The target was an Imm53 family immunity protein from Pectobacterium.

Target sequence: MNNEILLYLQSWYLSKCNGEWEHHHGIDISTIDNPGWKVVLTGENGRRSIEMNNDLDESDWVVIKANDGEFKAYGDPEKLNFIFEKLKEWLD

Starting nanobody, numbered sequentially along its chain: QVQLVESGGGLVQAGGSLRLACIASGRLSGRLGMAWFRQAPGKEREFVAAIDWSGSTTYYGESVKGRFTISRDNAKNTVYLQMNRLKPEDTAVYFCAASFDRPSSLLYESVYVFWGQGTQVTVSS

Predicted complex (target, then binder):
């Protein structure tokens, strides 16, 4: 995993915390039994939309649905870093 | 790209039956849970039923339990909703939806990433 992306997300999270926001929002990262990864971030606003539906085969697929306030992504077991790069782009 | 297309809607008298179909097209490498939601005019979208990719786990909304049955035929990439003993209150646009999430999460609208355009069901009294 790229250390730059981890530090970016850490700084982003710190910037959002205000005593109230973090009770309702944040980032959830989990495995799913497809198998694969799920990454969901809530609590943003005014972000650009991302729509990605790349499904090449059982070992090479990713779906990203992001709107102005929520980033939602699912991908195969090797897509975690790719999803994080797209999340960083969405947060920029 | 995954596309979901609903069919089988129409006008039916109260007490009648309809069978909706949702055909998934496009290359899908993941295992998809599928669901039906419905939206009546002026109301929020409501969960109706869900089924995991294997067909072994199903969920039903309270207002449809015992009357509606969800099933799937993975060879045809199709999910069905058999609707029996229809009531005027079942009148709505019915949407098919798909999710990559685990079976235990399939009753929650937020987990669905693909949606069909919907099919109208009208139940006359």
């Amino acid at each position: 995993m790229n250390n730059e992306i981890l530090l970016y997300l850490q700084s982003w999270y710190l910037s959002k915390c205000n005593g109230e926001w973090e009770h309702h929002h944040g980032i959830d990262i989990s495995t799913i039994d497809n198998p694969g990864w799920k990454v969901v971030l809530t609590g943003e606003n005014g972000r650009r939309s991302i729509e990605m539906n790349n499904d090449l085969d059982e070992s090479d697929w990713v779906v990203i649905k992001a709107n102005d306030g929520e980033f939602k992504a699912y991908g195969d077991p090797e897509k975690l870093n790719f999803i994080f790069e797209k999340l960083k782009e969405w947060l920029d | 790209q995954v596309q979901l297309v609903e069919s089988g809607g129409g006008l039916v008298q109260a007490g009648g039956s309809l069978r909706l179909a949702c055909i998934a097209s496009g290359r899908l490498s993941g295992r998809l849970g599928m669901a039906w939601f419905r939206q009546a005019p002026g109301k929020e979208r409501e969960f109706v039923a869900a089924i995991d990719w294997s067909g072994s786990t199903t969920y039903y909304g309270e207002s449809v339990k015992g009357r509606f049955t969800i099933s799937r035929d993975n060879a045809k990439n199709t999910v069905y909703l058999q609707m029996n003993r229809l009531k005027p209150e079942d009148t709505a646009v019915y949407f098919c939806a798909a999710s990559f999430d685990r079976p235990s999460s399939l009753l929650y609208e937020s987990v669905y990433v693909f949606w069909g355009q919907g099919t109208q069901v009208t139940v006359s009294s």

All structures and binding effects here were predicted by computation, and none was measured.

The first candidate carried R27->N in CDR1 of the starting design, which served as the parent. Binder R27 lay against target D55, L56 and D57 and hydrogen-bonded to the L56 backbone. Under this substitution, the predicted interface became neither stronger nor weaker. N27 kept that bond and added bonds to D55, while binder L28 took over from S29 against target D55 and W61. The loop seemed to have traded one set of contacts for a comparable one, and the parent stayed.

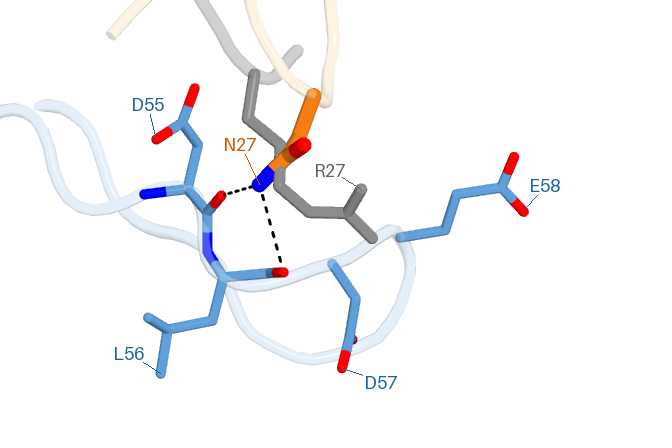
R27->N beside target D55, L56 and D57, with the old side chain gray, the new one orange and target residues blue. In every panel, a dashed line is a polar contact in that particular model; the text follows the consensus of the predictions, so the two can differ.

The next candidate put R27->H against the same target D55–D57 stretch. The binder's modelled grip stayed about as it was, and the substitution was not kept. H27 preserved the arginine's contacts and added a backbone bond to D55, while binder S29 again let go of D55. Despite the nearby aspartates, a full positive charge appeared dispensable here.

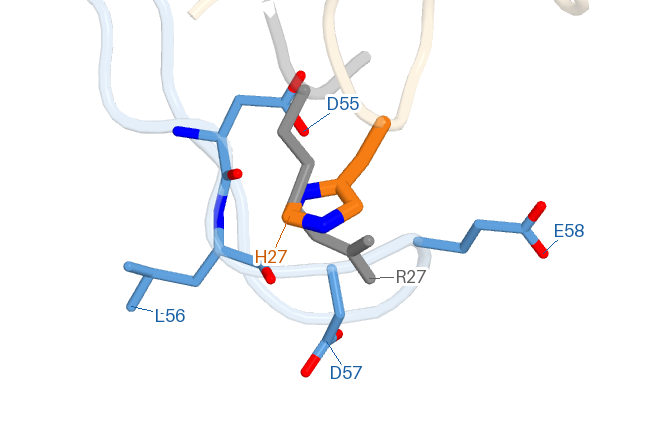
R27->H with target D55, L56 and D57.

V111->I + F114->L changed CDR3, where binder V111 grazed target Y74 and F114 rested on target N53, V63 and K65. This candidate was predicted to bind about as strongly as the parent, which was retained. I111 remained peripheral, and L114 only brushed N53 and V63. New contacts from binder V2 to target N53 and D55 may have offset the loss of the ring.

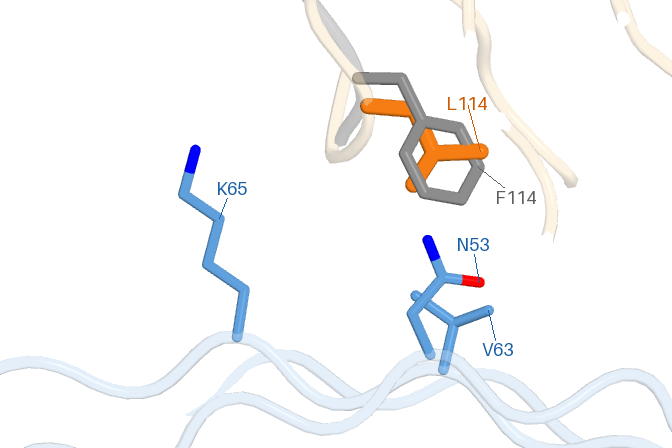
F114->L with target N53, V63 and K65.

R31->H + F100->T altered two binder residues whose backbones bonded to target N34; F100 also covered target W61, V63 and Y74. The pair was a large setback for predicted binding and was discarded. No reliable bound arrangement emerged, so new contacts could not be read. A small, polar threonine plausibly covered that hydrophobic patch poorly, but its effect could not be separated from the histidine's.

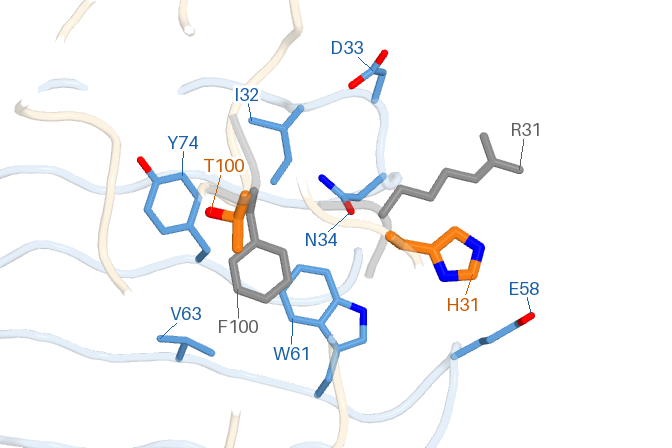
R31->H + F100->T laid onto the parent's pose, with target N34, W61, V63 and Y74.

In R31->E + S110->K, the original binder residues made backbone bonds to target N34 and K72, respectively. The computed interface became weaker, and the parent stayed. The binder's placement was uncertain. Charge repulsion was one possible cause, since the pair would put a glutamate near target E58 and a lysine near target K72.

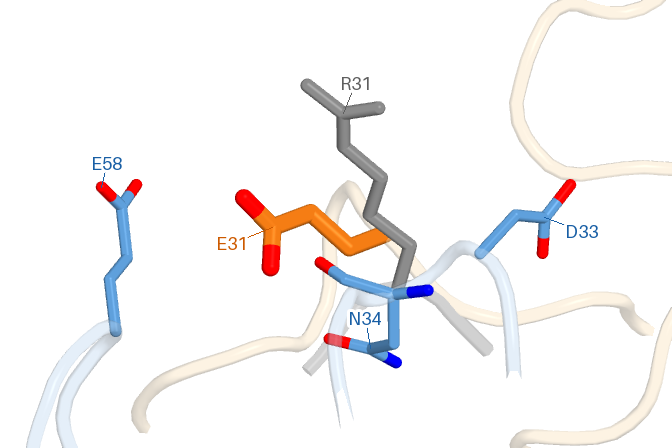
R31->E with target D33, N34 and E58.

F100->I + R102->G replaced the binder's ring over target W61, V63 and Y74, along with an arginine that lay along target I32 and D33 and bonded to the T31 backbone. The predicted grip loosened, and neither substitution was kept. Again, no dependable pose was found. Glycine removed the arginine's side chain and may have made CDR3 floppier, while isoleucine's early branch may have fitted the patch badly.

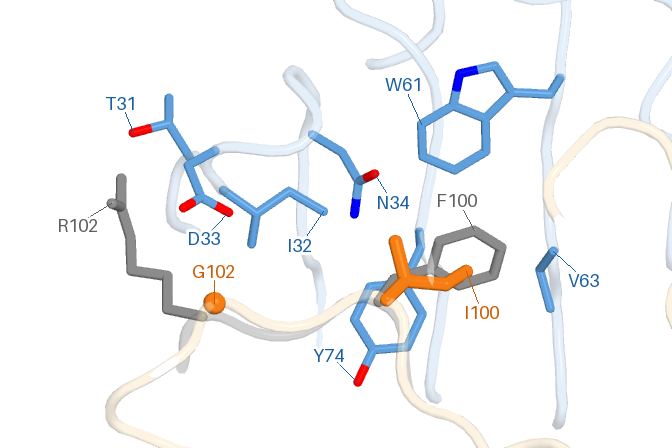
F100->I + R102->G with target T31, I32, D33, W61, V63 and Y74.

P103->N exchanged a binder proline that only skimmed target D33. This candidate was expected to bind about as well as the parent and was not carried forward. N103 made no consistent contact, and small gains and losses elsewhere seemed to cancel, as might be expected at the rim of an interface.

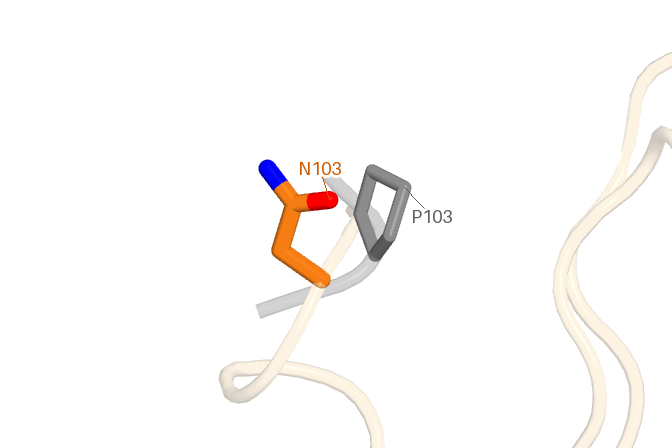
P103->N, with the parent laid onto the new pose and no target residue close enough to draw.

R27->N + F100->L combined changes at the binder arginine beside target D55–D57 and the phenylalanine over target W61, V63 and Y74. The pair improved predicted binding, and this candidate became the parent. N27 bonded to the D55 and L56 backbones, binder L28 settled against D55 and W61, and binder Q1 reached D55. L100 kept all of the phenylalanine's partners. Because R27->N alone had been neutral, the leucine probably made the difference, at least alongside N27. Its smaller, flexible hydrophobic side chain may have suited the patch better than a rigid ring.

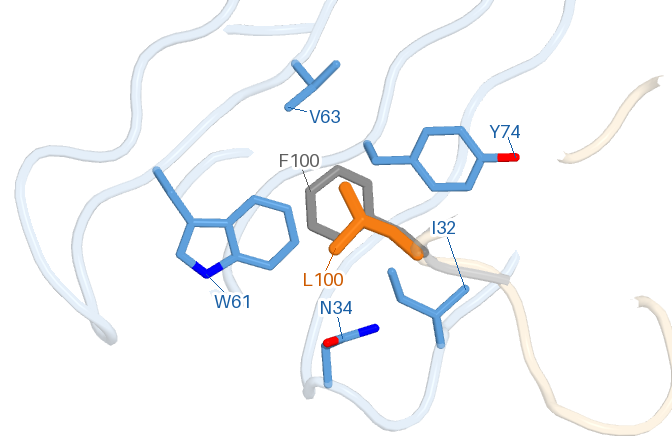
F100->L with target N34, W61, V63 and Y74.

L100->F + F114->Y restored the ring at that patch and added a hydroxyl to binder F114, which in this parent touched only target V63. The modelled interface became weaker, so both were dropped. Y114 gained a hydrogen bond to target N53 but left V63, and F100 lacked the leucine's backbone bond to target N34. The new polar contact apparently did not make up for the losses.

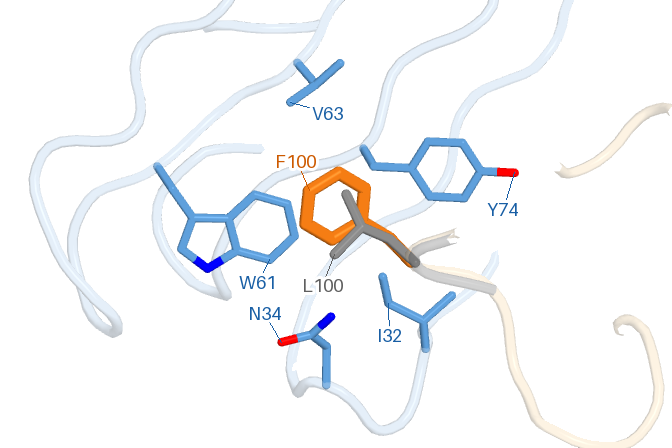
L100->F with target N34, W61, V63 and Y74.

L100->F + F114->N paired the same reversion with a small amide in place of the binder ring beside target V63. The computed grip loosened, and the parent was unchanged. F100 again lacked the bond to target N34, N114 merely grazed target N53, and binder Q1 and N27 lost bonds to target D55. Both candidates that restored F100 were consistent with a preference for leucine, although both also made position 114 more polar.

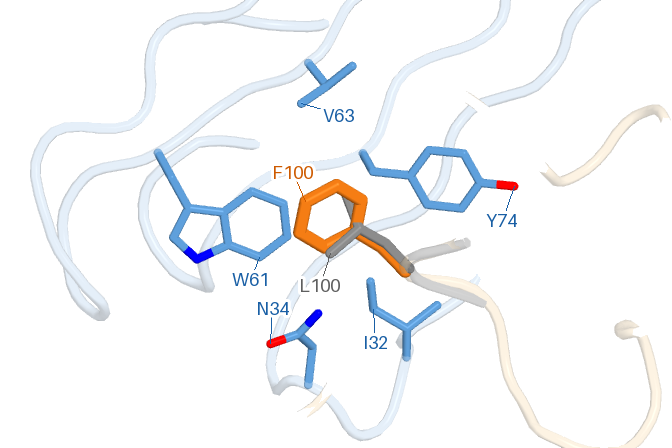
L100->F with target I32, N34, W61, V63 and Y74.

F114->I changed only the binder residue resting on target V63. This candidate was predicted to bind more strongly than the parent and replaced it. I114 itself touched V63 only lightly, but binder V113 now met V63, while losing its backbone bond to target K65, and binder V2 met target D55. A compact hydrophobic residue may have let its neighbors settle closer. The neutral result with leucine, in another background, suggested that removing the ring did not guarantee a gain.

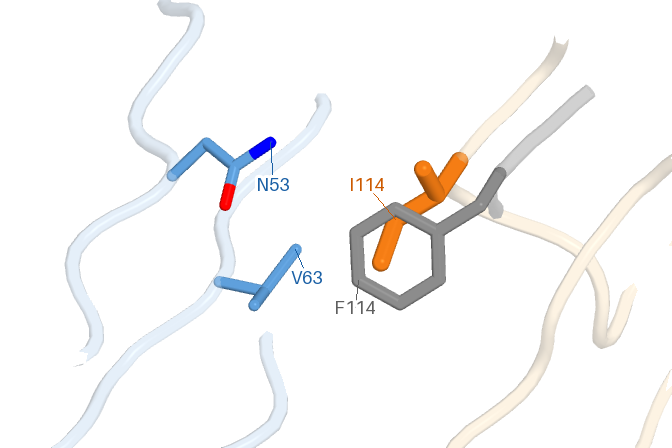
F114->I with target N53 and V63.

V113->T put a hydroxyl in place of a methyl on the binder valine that sat among target V63, K65, K72 and Y74. It was a setback for predicted binding and was not kept. T113 still touched K72 and Y74 but lost V63 and K65. Since the two side chains are nearly the same size, polarity was the likely problem: lysine stems, like valine and tyrosine, offer a nonpolar surface.

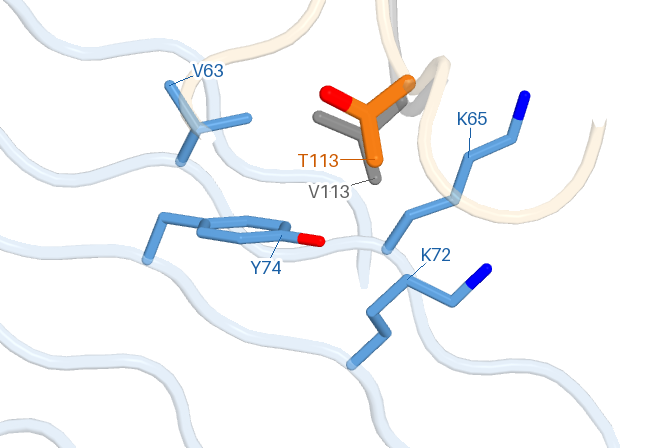
V113->T with target V63, K65, K72 and Y74.

N27->Y + L28->K altered CDR1, where binder N27 bonded to target D55 and L56 and touched D57, and L28 lay against target D55 and W61. The predicted interface became weaker, and the parent stayed. Y27 hardly reached D55, and K28 kept only a backbone bond to it. Binder S29 returned to D55 and W61, but binder R31 lost bonds to the target N34 and E58 backbones. Tyrosine's bulk, the loss of leucine against W61, or both may have unseated the loop.

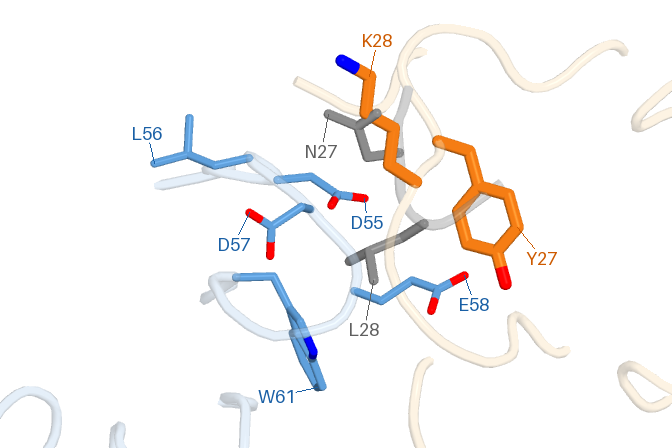
N27->Y + L28->K with target D55, L56, D57 and W61.

R31->Y + Y112->H replaced a binder arginine that by now formed a salt bridge with target E58 and bonded to the N34 and E58 backbones, plus a tyrosine that grazed target K72. The modelled grip loosened greatly, and the pair was discarded. The candidate could not be placed with confidence. Tyrosine could not reproduce the salt bridge, and every replacement of R31 had fared badly, though always with a second substitution.

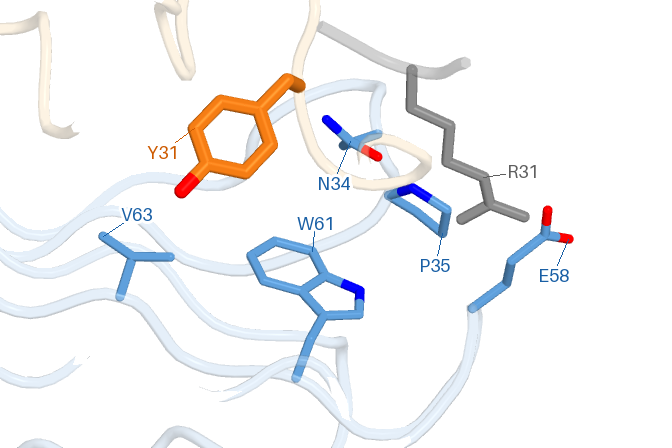
R31->Y laid onto the parent's pose, with target N34, P35 and E58.

N27->R + P103->A reverted the binder asparagine bonded to target D55 and L56 and replaced the proline skimming target D33. This candidate was predicted to bind far more weakly than the parent and was dropped. R27 kept most of the asparagine's contacts and A103 stayed marginal, but binder L28 no longer lay against target D55, and binder D101 lost target Y74. Both positions had tolerated change earlier, and these contacts did not fully explain so large a fall.

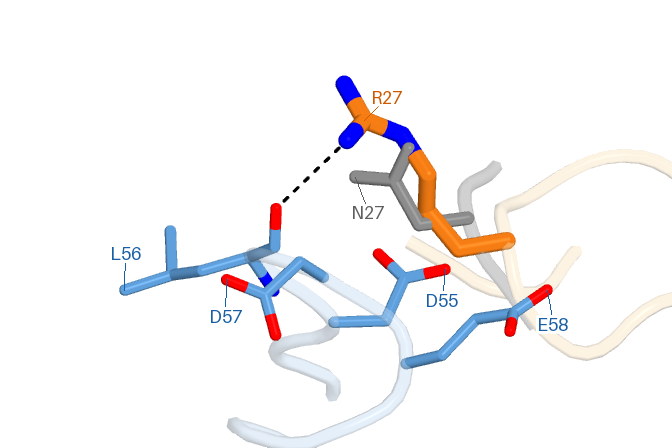
N27->R with target D55, L56 and D57.

S29->A + V113->L changed a binder serine that no longer had a stable target contact, and the valine among target V63, K65, K72 and Y74. The pair improved predicted binding and was kept. A29 made no lasting contact either, and L113 retained the valine's partners. The larger leucine may have filled that nonpolar site better, in keeping with the threonine result, but an effect of alanine on the shape of CDR1 could not be excluded.

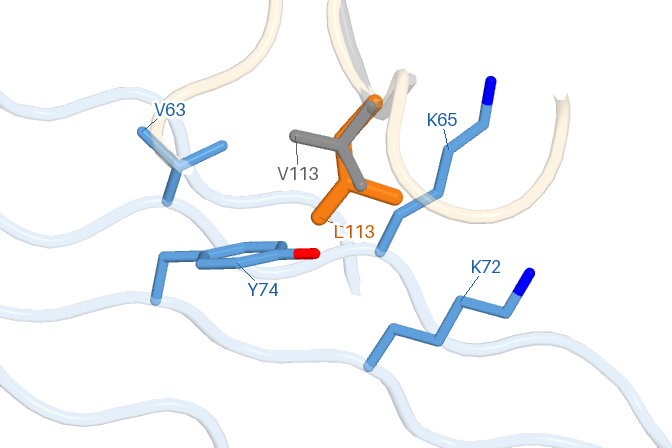
V113->L with target V63, K65, K72 and Y74.

That candidate was the best overall, carrying R27->N + S29->A + F100->L + V113->L + F114->I. It was predicted to bind far better than the starting design, with a confidently modelled interface.

Final sequence: QVQLVESGGGLVQAGGSLRLACIASGNLAGRLGMAWFRQAPGKEREFVAAIDWSGSTTYYGESVKGRFTISRDNAKNTVYLQMNRLKPEDTAVYFCAASLDRPSSLLYESVYLIWGQGTQVTVSS

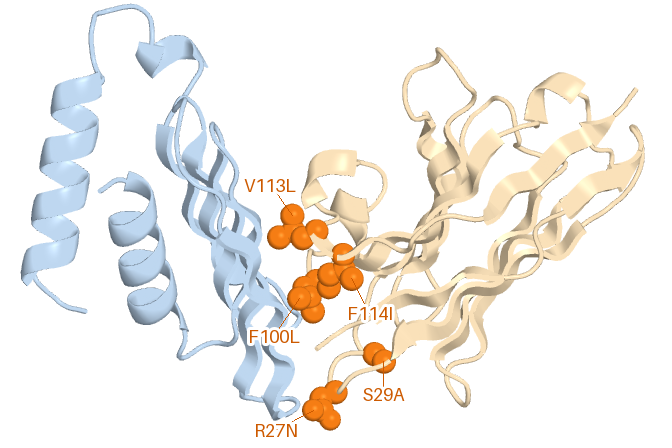
The final complex, with the target pale blue, the binder pale orange and side chains that differ from the start as orange spheres.

For this target, the predictions favored aliphatic side chains over the strand surface around W61, V63, K65, K72 and Y74: leucine at binder positions 100 and 113, and isoleucine at 114. Along target D55–D57, they favored backbone hydrogen bonding, supplied by binder N27, with binder L28 against target W61 and the binder's first two residues reaching target N53 and D55.

The favored designs also kept binder R31 paired with target E58 and N34, D101 with target K38 and Y74, R102 along target T31–D33, and the S110 backbone bonded to target K72. The predictions argued most directly against a polar residue at binder position 113. On the weaker evidence of paired substitutions, they also disfavored polar residues at 100 or 114, replacing R31 or R102, lysine at 110, and tyrosine at 27 with lysine at 28.